Refining a Minibinder Against Phosphoenolpyruvate–Glycerone Phosphotransferase

The target is phosphoenolpyruvate–glycerone phosphotransferase, or possibly one domain of it: MIGLLIVSHSGQAAAGIREIAMEMGGDEETIAAVGGDPDGGIGTSIDEIQAALSDLLEATDGVVVLVDLGSAVMNAETAIEMVEADTDAEIEIADAPIVEGALNAAASATSPKATVESVRESAEEARDISKL

The starting design is a 91-residue minibinder: QEFSEDEEEEVEEVVEEAEELFEELVEEFEEEDEEEDEEFAEESRNRLLKYIYRLEELAGDDSPEARRFRLAARMRIIQLIFAFRSIIRNR

Predicted structure:
Amino acid sequence: MIGLLIVSHSGQAAAGIREIAMEMGGDEETIAAVGGDPDGGIGTSIDEIQAALSDLLEATDGVVVLVDLGSAVMNAETAIEMVEADTDAEIEIADAPIVEGALNAAASATSPKATVESVRESAEEARDISKL
Amino acid sequence: QEFSEDEEEEVEEVVEEAEELFEELVEEFEEEDEEEDEEFAEESRNRLLKYIYRLEELAGDDSPEARRFRLAARMRIIQLIFAFRSIIRNR
Repeated sequence: MIGLLIVSHSGQAAAGIREIAMEMGGDEETIAAVGGDPDGGIGTSIDEIQAALSDLLEATDGVVVLVDLGSAVMNAETAIEMVEADTDAEIEIADAPIVEGALNAAASATSPKATVESVRESAEEARDISKL
Repeated sequence: QEFSEDEEEEVEEVVEEAEELFEELVEEFEEEDEEEDEEFAEESRNRLLKYIYRLEELAGDDSPEARRFRLAARMRIIQLIFAFRSIIRNR
């Protein structure tokens, strides 16, 4: 079972994207959303990302992380390093559009054969989706 | 052209079967008046998701053309899931 973590600079945006992804399945133990800086403004929080990863790994065998902007990557990487200090679980960031990637990843993550690699690849394939 | 007609037909067959299942699920839902049946909605979504699993099992050819074709098929099935859940909510 593979978890998804949706990270956005806005907590409301992250929650809304999670709501969309949940149409494919999953719950609070398998799809999580975080966003906002520690002061409650637009940004990201390493501590919130770390906590969400730890919670997801209690119910999953690994996690794929989706971000809204590349500026979240450093904070996500830092949180991943902190979590990996205490676990062998696999955690990867997908380079994907966050909404379409979350949808493809969520659908893929429901498979009994899902791996972190296969779910990340599904998210990243969303780069090729044309809306026009 | 690296994507064979046999591979294309296999992907198209999966989508056609998913579309047929979608039609059957909608008819069953409308005929039975199963209002607020969360179990039916979840089971129906899971049955449609199995077609996405079948597409992933067909992924033997890794050419860009083959990947795009399978992605379009996956997106169609995802759209069916959205459409079905919207129908349930409108009751």

The binder lays its second and third helices across a mostly helical site. On the target, this takes in Glu23 and Met24, a stretch from Glu100 to Lys113, and another from Ser122 to Ile129. Every structure and effect described here comes from computer prediction, not measurement. Each variant is compared with the parent, the best design so far, and all replacements are in the binder.

Q: Is I81M an upgrade?

A: No, it is predicted to be a large downgrade. In the third helix, Met81 rests against the target's Met24 just as Ile81 does, but the binder's Arg89 loses its salt bridge to the target's Glu23. Flexible methionine may brace this end of the helix less well than branched isoleucine.

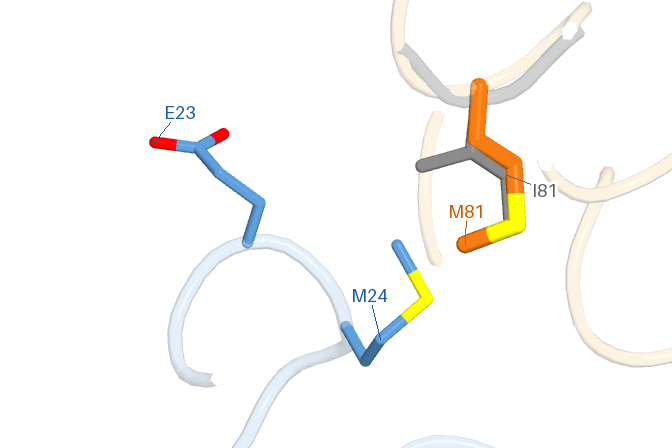
I81M beside the target's Glu23 and Met24, with the old side chain in gray, the new one in orange and target residues in blue. Dashes in these pictures mark polar contacts in a single prediction; the text follows the consensus of the predictions, so the two can differ.

Q: If we swap in R74T, does the binder hold onto the target any differently?

A: Yes, its predicted hold is far weaker. Arg74, in the third helix, hydrogen-bonds to the target's Ser122 and forms a salt bridge with Glu125. With threonine, the binder cannot be placed reliably, so there are no new contacts to read. A short, branched side chain may lack the reach for this polar patch and suit the helix poorly.

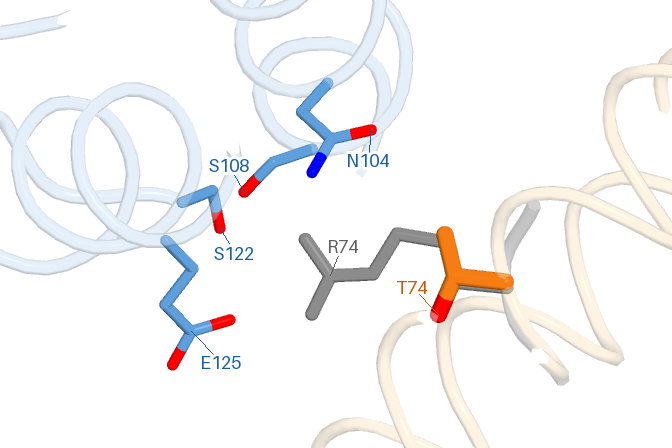
R74T with the target's Asn104, Ser108, Ser122 and Glu125.

Q: Should L71F be avoided?

A: Yes, predicted binding drops sharply. Leu71, in the third helix, lies against the target's Glu125, Asp128 and Ile129. Phenylalanine leaves Asp128 and adds Glu100, Asn104 and Ala126. The binder's Arg70 gains a salt bridge to Glu125, but its Arg74 loses the bond to Ser122, and its Met75 and Arg85 lose packing. The bulky ring probably unsettles its neighbours.

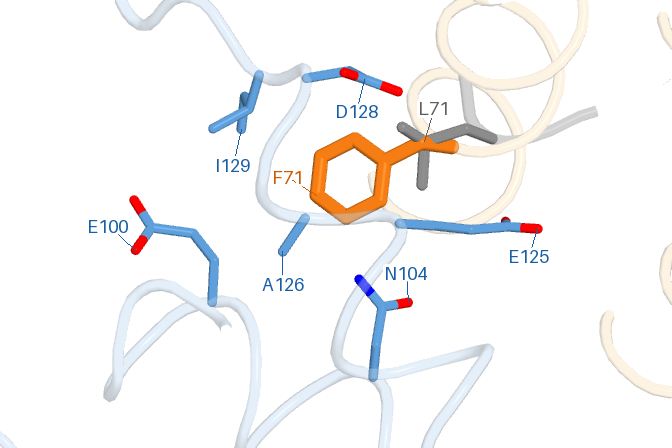
L71F among the target's Glu100, Asn104, Glu125, Ala126, Asp128 and Ile129.

Q: Would Y53H be preferred over the parent for engaging the target?

A: Yes, it is predicted to bind better and becomes the parent. Tyr53, in the second helix, hydrogen-bonds to the side chain and backbone of the target's Thr110 and covers Thr110, Ser111 and Pro112. Histidine gives up Pro112 and bonds to Thr110 and the Ser111 backbone. The smaller ring may let the helix settle closer, since the binder's Ile52 and Glu56 now nestle against the target's Ala107 and Ser108, respectively.

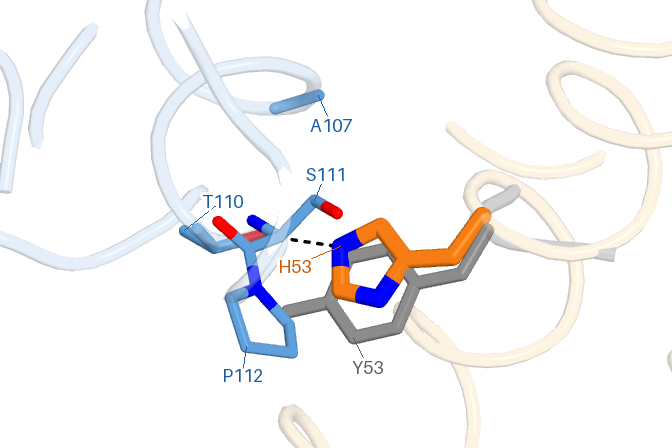
Y53H beside the target's Ala107, Thr110, Ser111 and Pro112.

Q: Is H53T with R89H an upgrade?

A: No, the pair is a large predicted downgrade. Thr53 only grazes the target's Thr110, without histidine's hydrogen bonds. Late in the third helix, His89 has no lasting contact to replace arginine's salt bridge to the target's Glu23. The binder's Leu49 also trades the target's Ala107 for Met24, suggesting a shifted fit. Either replacement could be responsible.

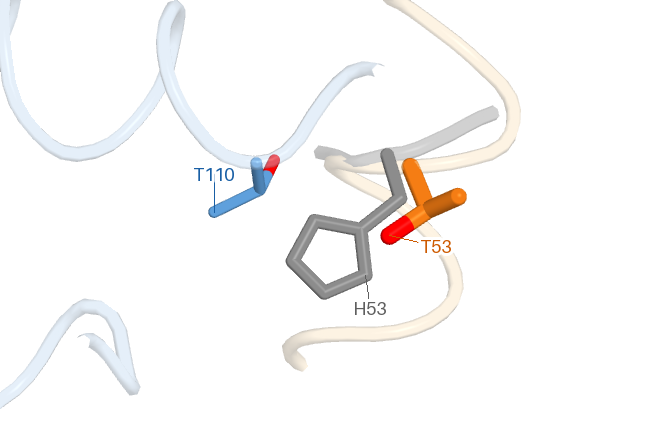
H53T near the target's Thr110, with the old binder overlaid on the new pose.

Q: If we swap in R74Y and M75T, does the binder's hold change?

A: Yes, it is predicted to loosen. Tyr74 keeps the bond to the target's Ser122, lies against Asn104 and Ala107, and bonds to the backbone of Asn104 and Ser108, but cannot form the Glu125 salt bridge. Next door, Thr75 hardly reaches the target's Ile129, which methionine covers. The new bonds apparently fail to repay the losses, though the two replacements cannot be judged separately.

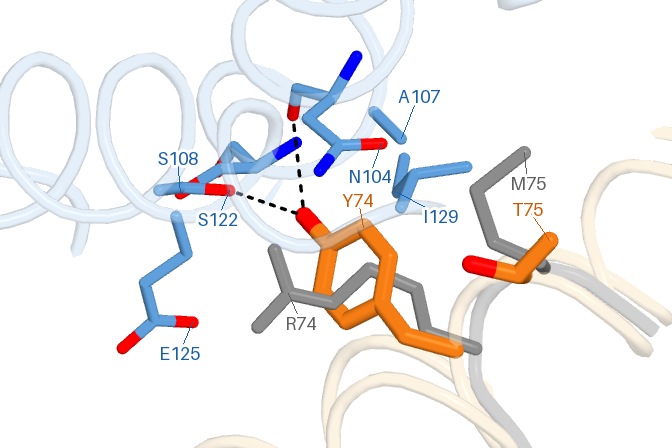
R74Y and M75T with the target's Asn104, Ala107, Ser108, Ser122, Glu125 and Ile129.

Q: Should R45E with E57I be avoided?

A: Yes, predicted binding falls steeply. Both positions are in the second helix, where Arg45 bonds to the backbone of the target's Glu23 and leans on Met24, and Glu57 pairs with the target's Lys113. The variant has no dependable modelled placement. Glu45 might be repelled by Glu23, and Ile57 cannot form a salt bridge, but neither explanation is isolated.

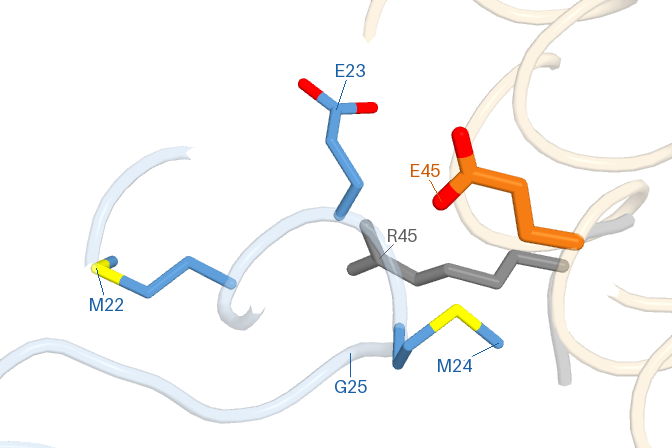
R45E beside the target's Met22, Glu23, Met24 and Gly25.

Q: Would H53Q be preferred over the parent?

A: No, the parent is predicted to bind far better. Gln53 only brushes the target's Thr110 and loses histidine's bonds to Thr110 and Ser111. As in the threonine variant, the binder's Leu49 moves from the target's Ala107 to Met24. Polarity alone seems insufficient here, and a rigid ring probably helps by packing while holding its bonding atoms in place.

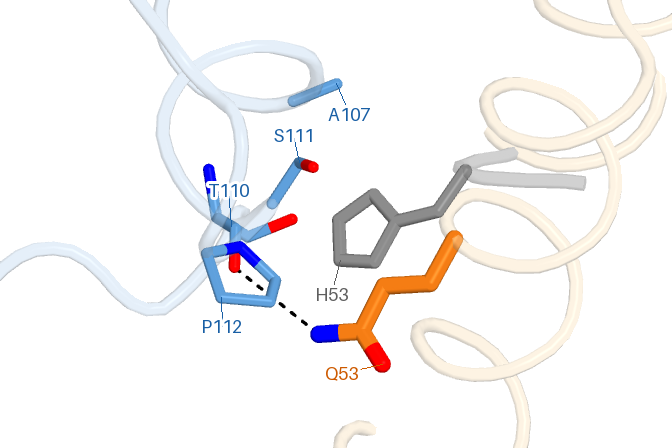
H53Q with the target's Ala107, Thr110, Ser111 and Pro112.

Q: Is F82L an upgrade?

A: Yes, it is a predicted upgrade and is carried forward. Phe82, in the third helix, touches the target's Ile20, Glu23, Met24 and Leu103, while leucine keeps only Glu23 and Met24. However, the binder's Ile78 gains packing with the target's Leu103 and Asn104, and its Arg74 bonds to Asn104. A somewhat smaller nonpolar side chain may let the whole helix seat more snugly.

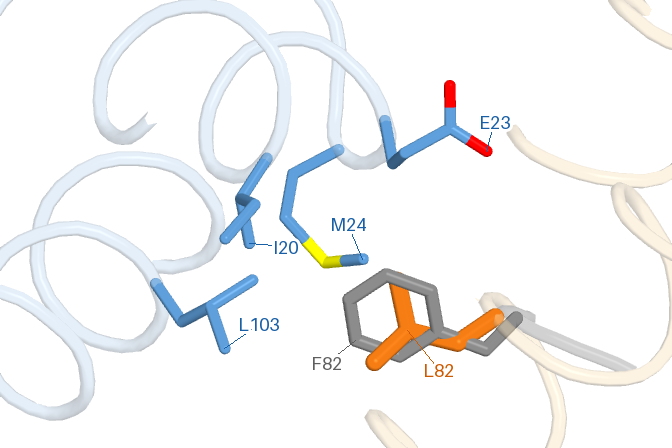
F82L among the target's Ile20, Glu23, Met24 and Leu103.

Q: If we swap in R45Q and L82Y, does the binder hold on any differently?

A: Yes, its modelled hold weakens greatly. Gln45 bonds to the backbone of the target's Glu23 and Met24 but lacks arginine's packing on Met24. Tyr82 reaches Ile20 and Leu103 and bonds to the Ile20 backbone. Meanwhile, the binder's Ile78 pulls away from the target's Asn104 and Ala107, and its Arg74 loses the Asn104 bond. A large ring may prop the helix up again, though Gln45 could also contribute.

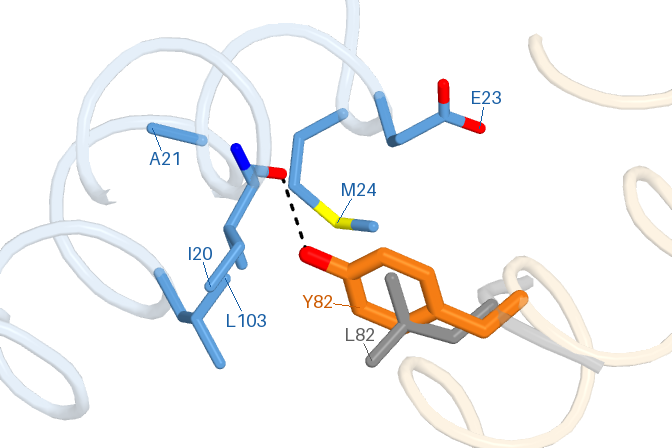
L82Y with the target's Ile20, Ala21, Glu23, Met24 and Leu103.

Q: Should R74Q be avoided?

A: Not necessarily; it is predicted to be neutral, and the parent stays. Gln74 loses arginine's bond to the target's Asn104 and salt bridge to Glu125, only skimming Asn104 and Ser122. The binder's Arg70 takes over Glu125, and its Glu56 bonds to Ser122. These neighbours may compensate, so the charge at 74 looks dispensable in this parent.

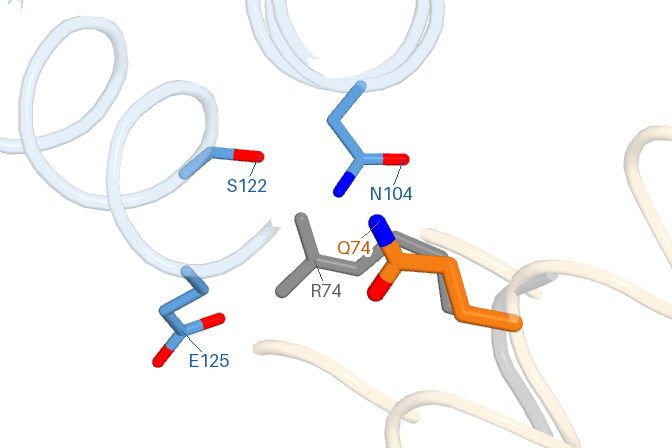
R74Q near the target's Asn104, Ser122 and Glu125.

Q: Would L71A with I78M be preferred over the parent?

A: No, neither design is predicted to bind better, so the pair is set aside. Ala71 keeps only the target's Asp128, giving up Glu125 and Ile129. Met78, in the middle of the third helix, retains isoleucine's contacts with the target's Met24, Leu103 and Asn104 but not Ala107. New bonds from the binder's His53 to the Ala107 backbone and from its Glu56 to Ser122 may offset the lost packing.

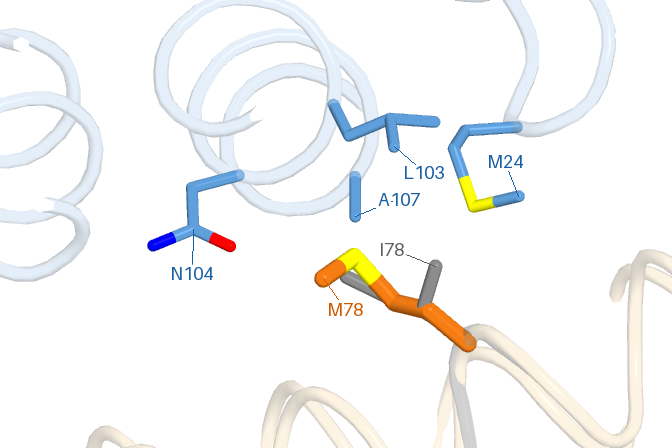
I78M against the target's Met24, Leu103, Asn104 and Ala107.

Q: Is E57D an upgrade?

A: No, it is more of a predicted sidegrade, and Glu57 stays. Aspartate is shorter but makes the same salt bridge with the target's Lys113. That lysine is flexible and sits in a loop, so it can probably meet either acid.

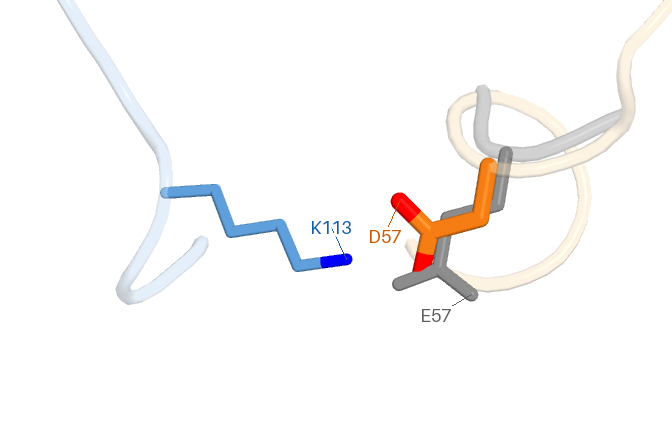
E57D beside the target's Lys113.

Q: If we swap in R45L, does the binder hold onto the target any differently?

A: Not really; the predicted hold is about the same, and the parent is kept. Leu45 still covers the target's Met24 but cannot make arginine's bond to the Glu23 backbone. The binder's Arg85 trades its Glu23 salt bridge for bonds to the backbone of Met22 and Glu23. Nonpolar contact with Met24 may be enough at position 45.

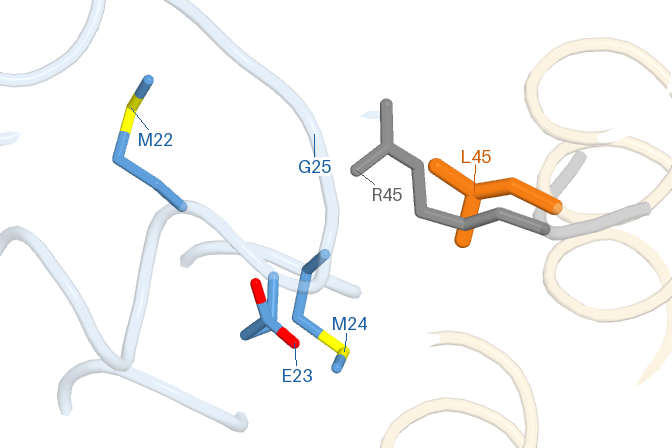
R45L with the target's Met22, Glu23, Met24 and Gly25.

Q: Should E32V with L71I be avoided?

A: No, the pair boosts predicted binding, and both replacements join the parent. Position 32 lies in a loop and has no lasting target contact as either residue. Ile71 touches only the target's Glu125, releasing Asp128 and Ile129. The binder's Arg67 and Arg70 form salt bridges with Asp128 and Glu125, respectively, and its Glu56 bonds to Ser122, though its Arg74 loses the Asn104 bond. Isoleucine may leave the arginines better access to these acids, but an indirect effect of Val32 cannot be excluded.

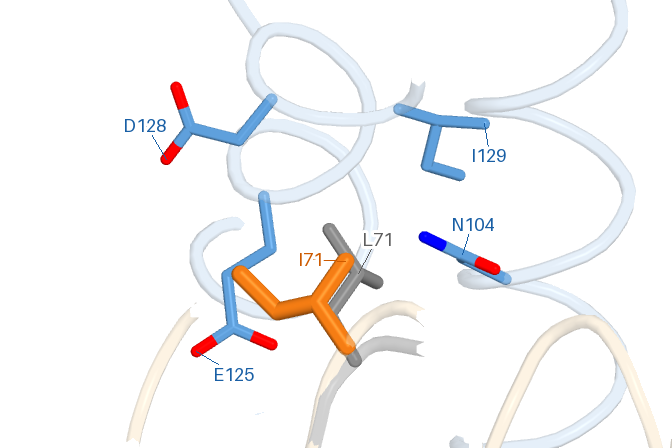
L71I near the target's Asn104, Glu125, Asp128 and Ile129.

Q: Would L82K with R89A be preferred over the parent?

A: No, the parent is expected to bind much better. Lys82 forms a salt bridge with the target's Glu23 and touches Leu103, but abandons leucine's contact with Met24. Ala89 cannot keep arginine's bridge to Glu23, and the binder's Arg70 loses its bridge to Glu125. A charge may be costly in the largely nonpolar spot around 82, although the loss of Arg89 could matter as much.

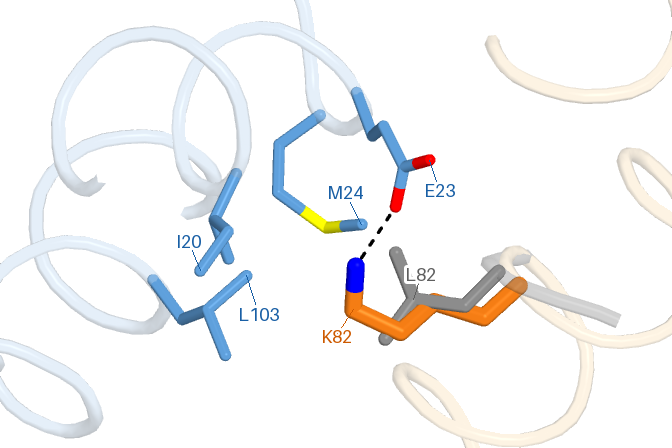
L82K among the target's Ile20, Glu23, Met24 and Leu103.

Q: Is L82A an upgrade?

A: No, it is a predicted downgrade. Alanine scarcely reaches the target's Glu23 and Met24, where leucine rests, and other contacts are unchanged. It probably leaves a gap. Together with F82L, this suggests that a medium-sized side chain fits best.

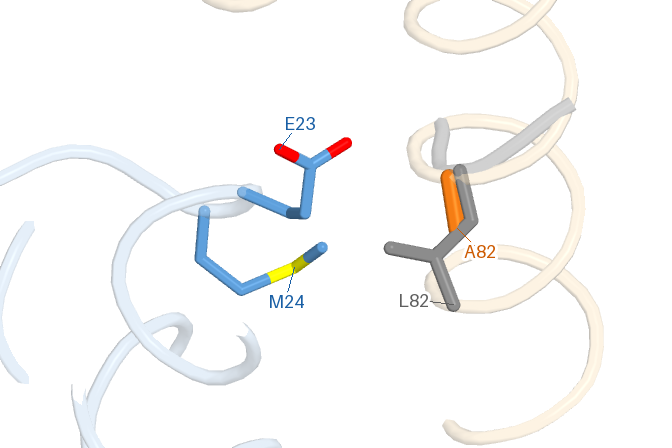
L82A beside the target's Glu23 and Met24.

Q: If we swap in R70K and I78Y, does the binder's hold change?

A: Yes, it is predicted to lose much of its hold, so the parent stands. Lys70, in the third helix, keeps the positive charge but not arginine's salt bridge to the target's Glu125. Tyr78 touches the same target residues as isoleucine and adds a hydrogen bond to Asn104, yet the binder's Ile52 and Met75 lose contact with the target's Ala107 and Glu100, respectively. Crowding by the ring, the missing bridge, or both could be the cause.

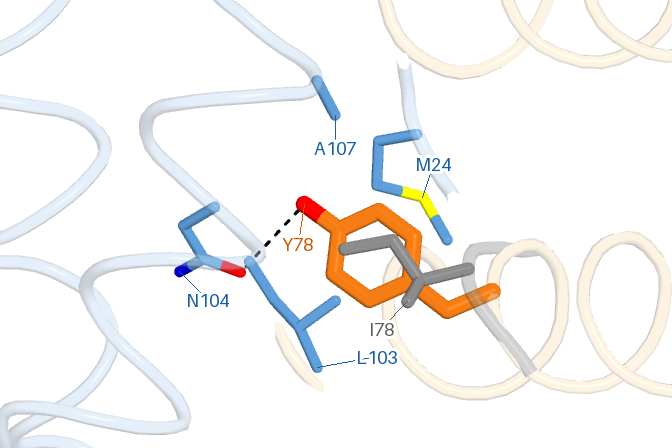
I78Y against the target's Met24, Leu103, Asn104 and Ala107.

The best design overall carries E32V, Y53H, L71I and F82L. It is predicted to bind far better than the starting design, with a confidently modelled interface: QEFSEDEEEEVEEVVEEAEELFEELVEEFEEVDEEEDEEFAEESRNRLLKYIHRLEELAGDDSPEARRFRIAARMRIIQLILAFRSIIRNR

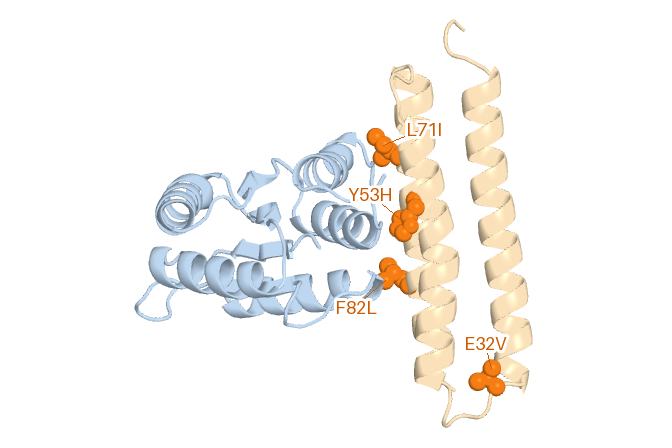
The whole final complex, with the target in pale blue, the binder in pale orange and side chains that differ from the start as orange spheres.

For this target, the predictions favor a nonpolar centre of modest-sized side chains over its Met24, Leu103 and Ala107, supplied by the binder's Leu49, Ile52, Ile78, Ile81 and Leu82. Leucine at 82 does better than phenylalanine or alanine, and isoleucine at 81 far better than methionine. At the target's Thr110 and Ser111, they favor the compact, hydrogen-bonding ring of histidine at binder position 53.

Around that centre, the favored design matches the target's charges. Its Arg85 and Arg89 meet Glu23, its Arg67, Arg70 and Arg74 meet Asp128 and Glu125, and either acid at 57 meets Lys113. Its Glu56 bonds to Ser108 and Ser122, its Met75 covers Glu100 and Ile129, and position 71 does well with a compact aliphatic residue. Leucine at 45 and glutamine at 74 are tolerated.

The predictions argue against phenylalanine at 71, glutamine at 53 and threonine at 74. Tyrosine at 78 or 82, lysine at 82, glutamate at 45 and removing Arg70 or Arg89 are also suspect, though these appear only in paired replacements. A side chain that touches more of the target often fares worse here, apparently because it disturbs the fit of its neighbours.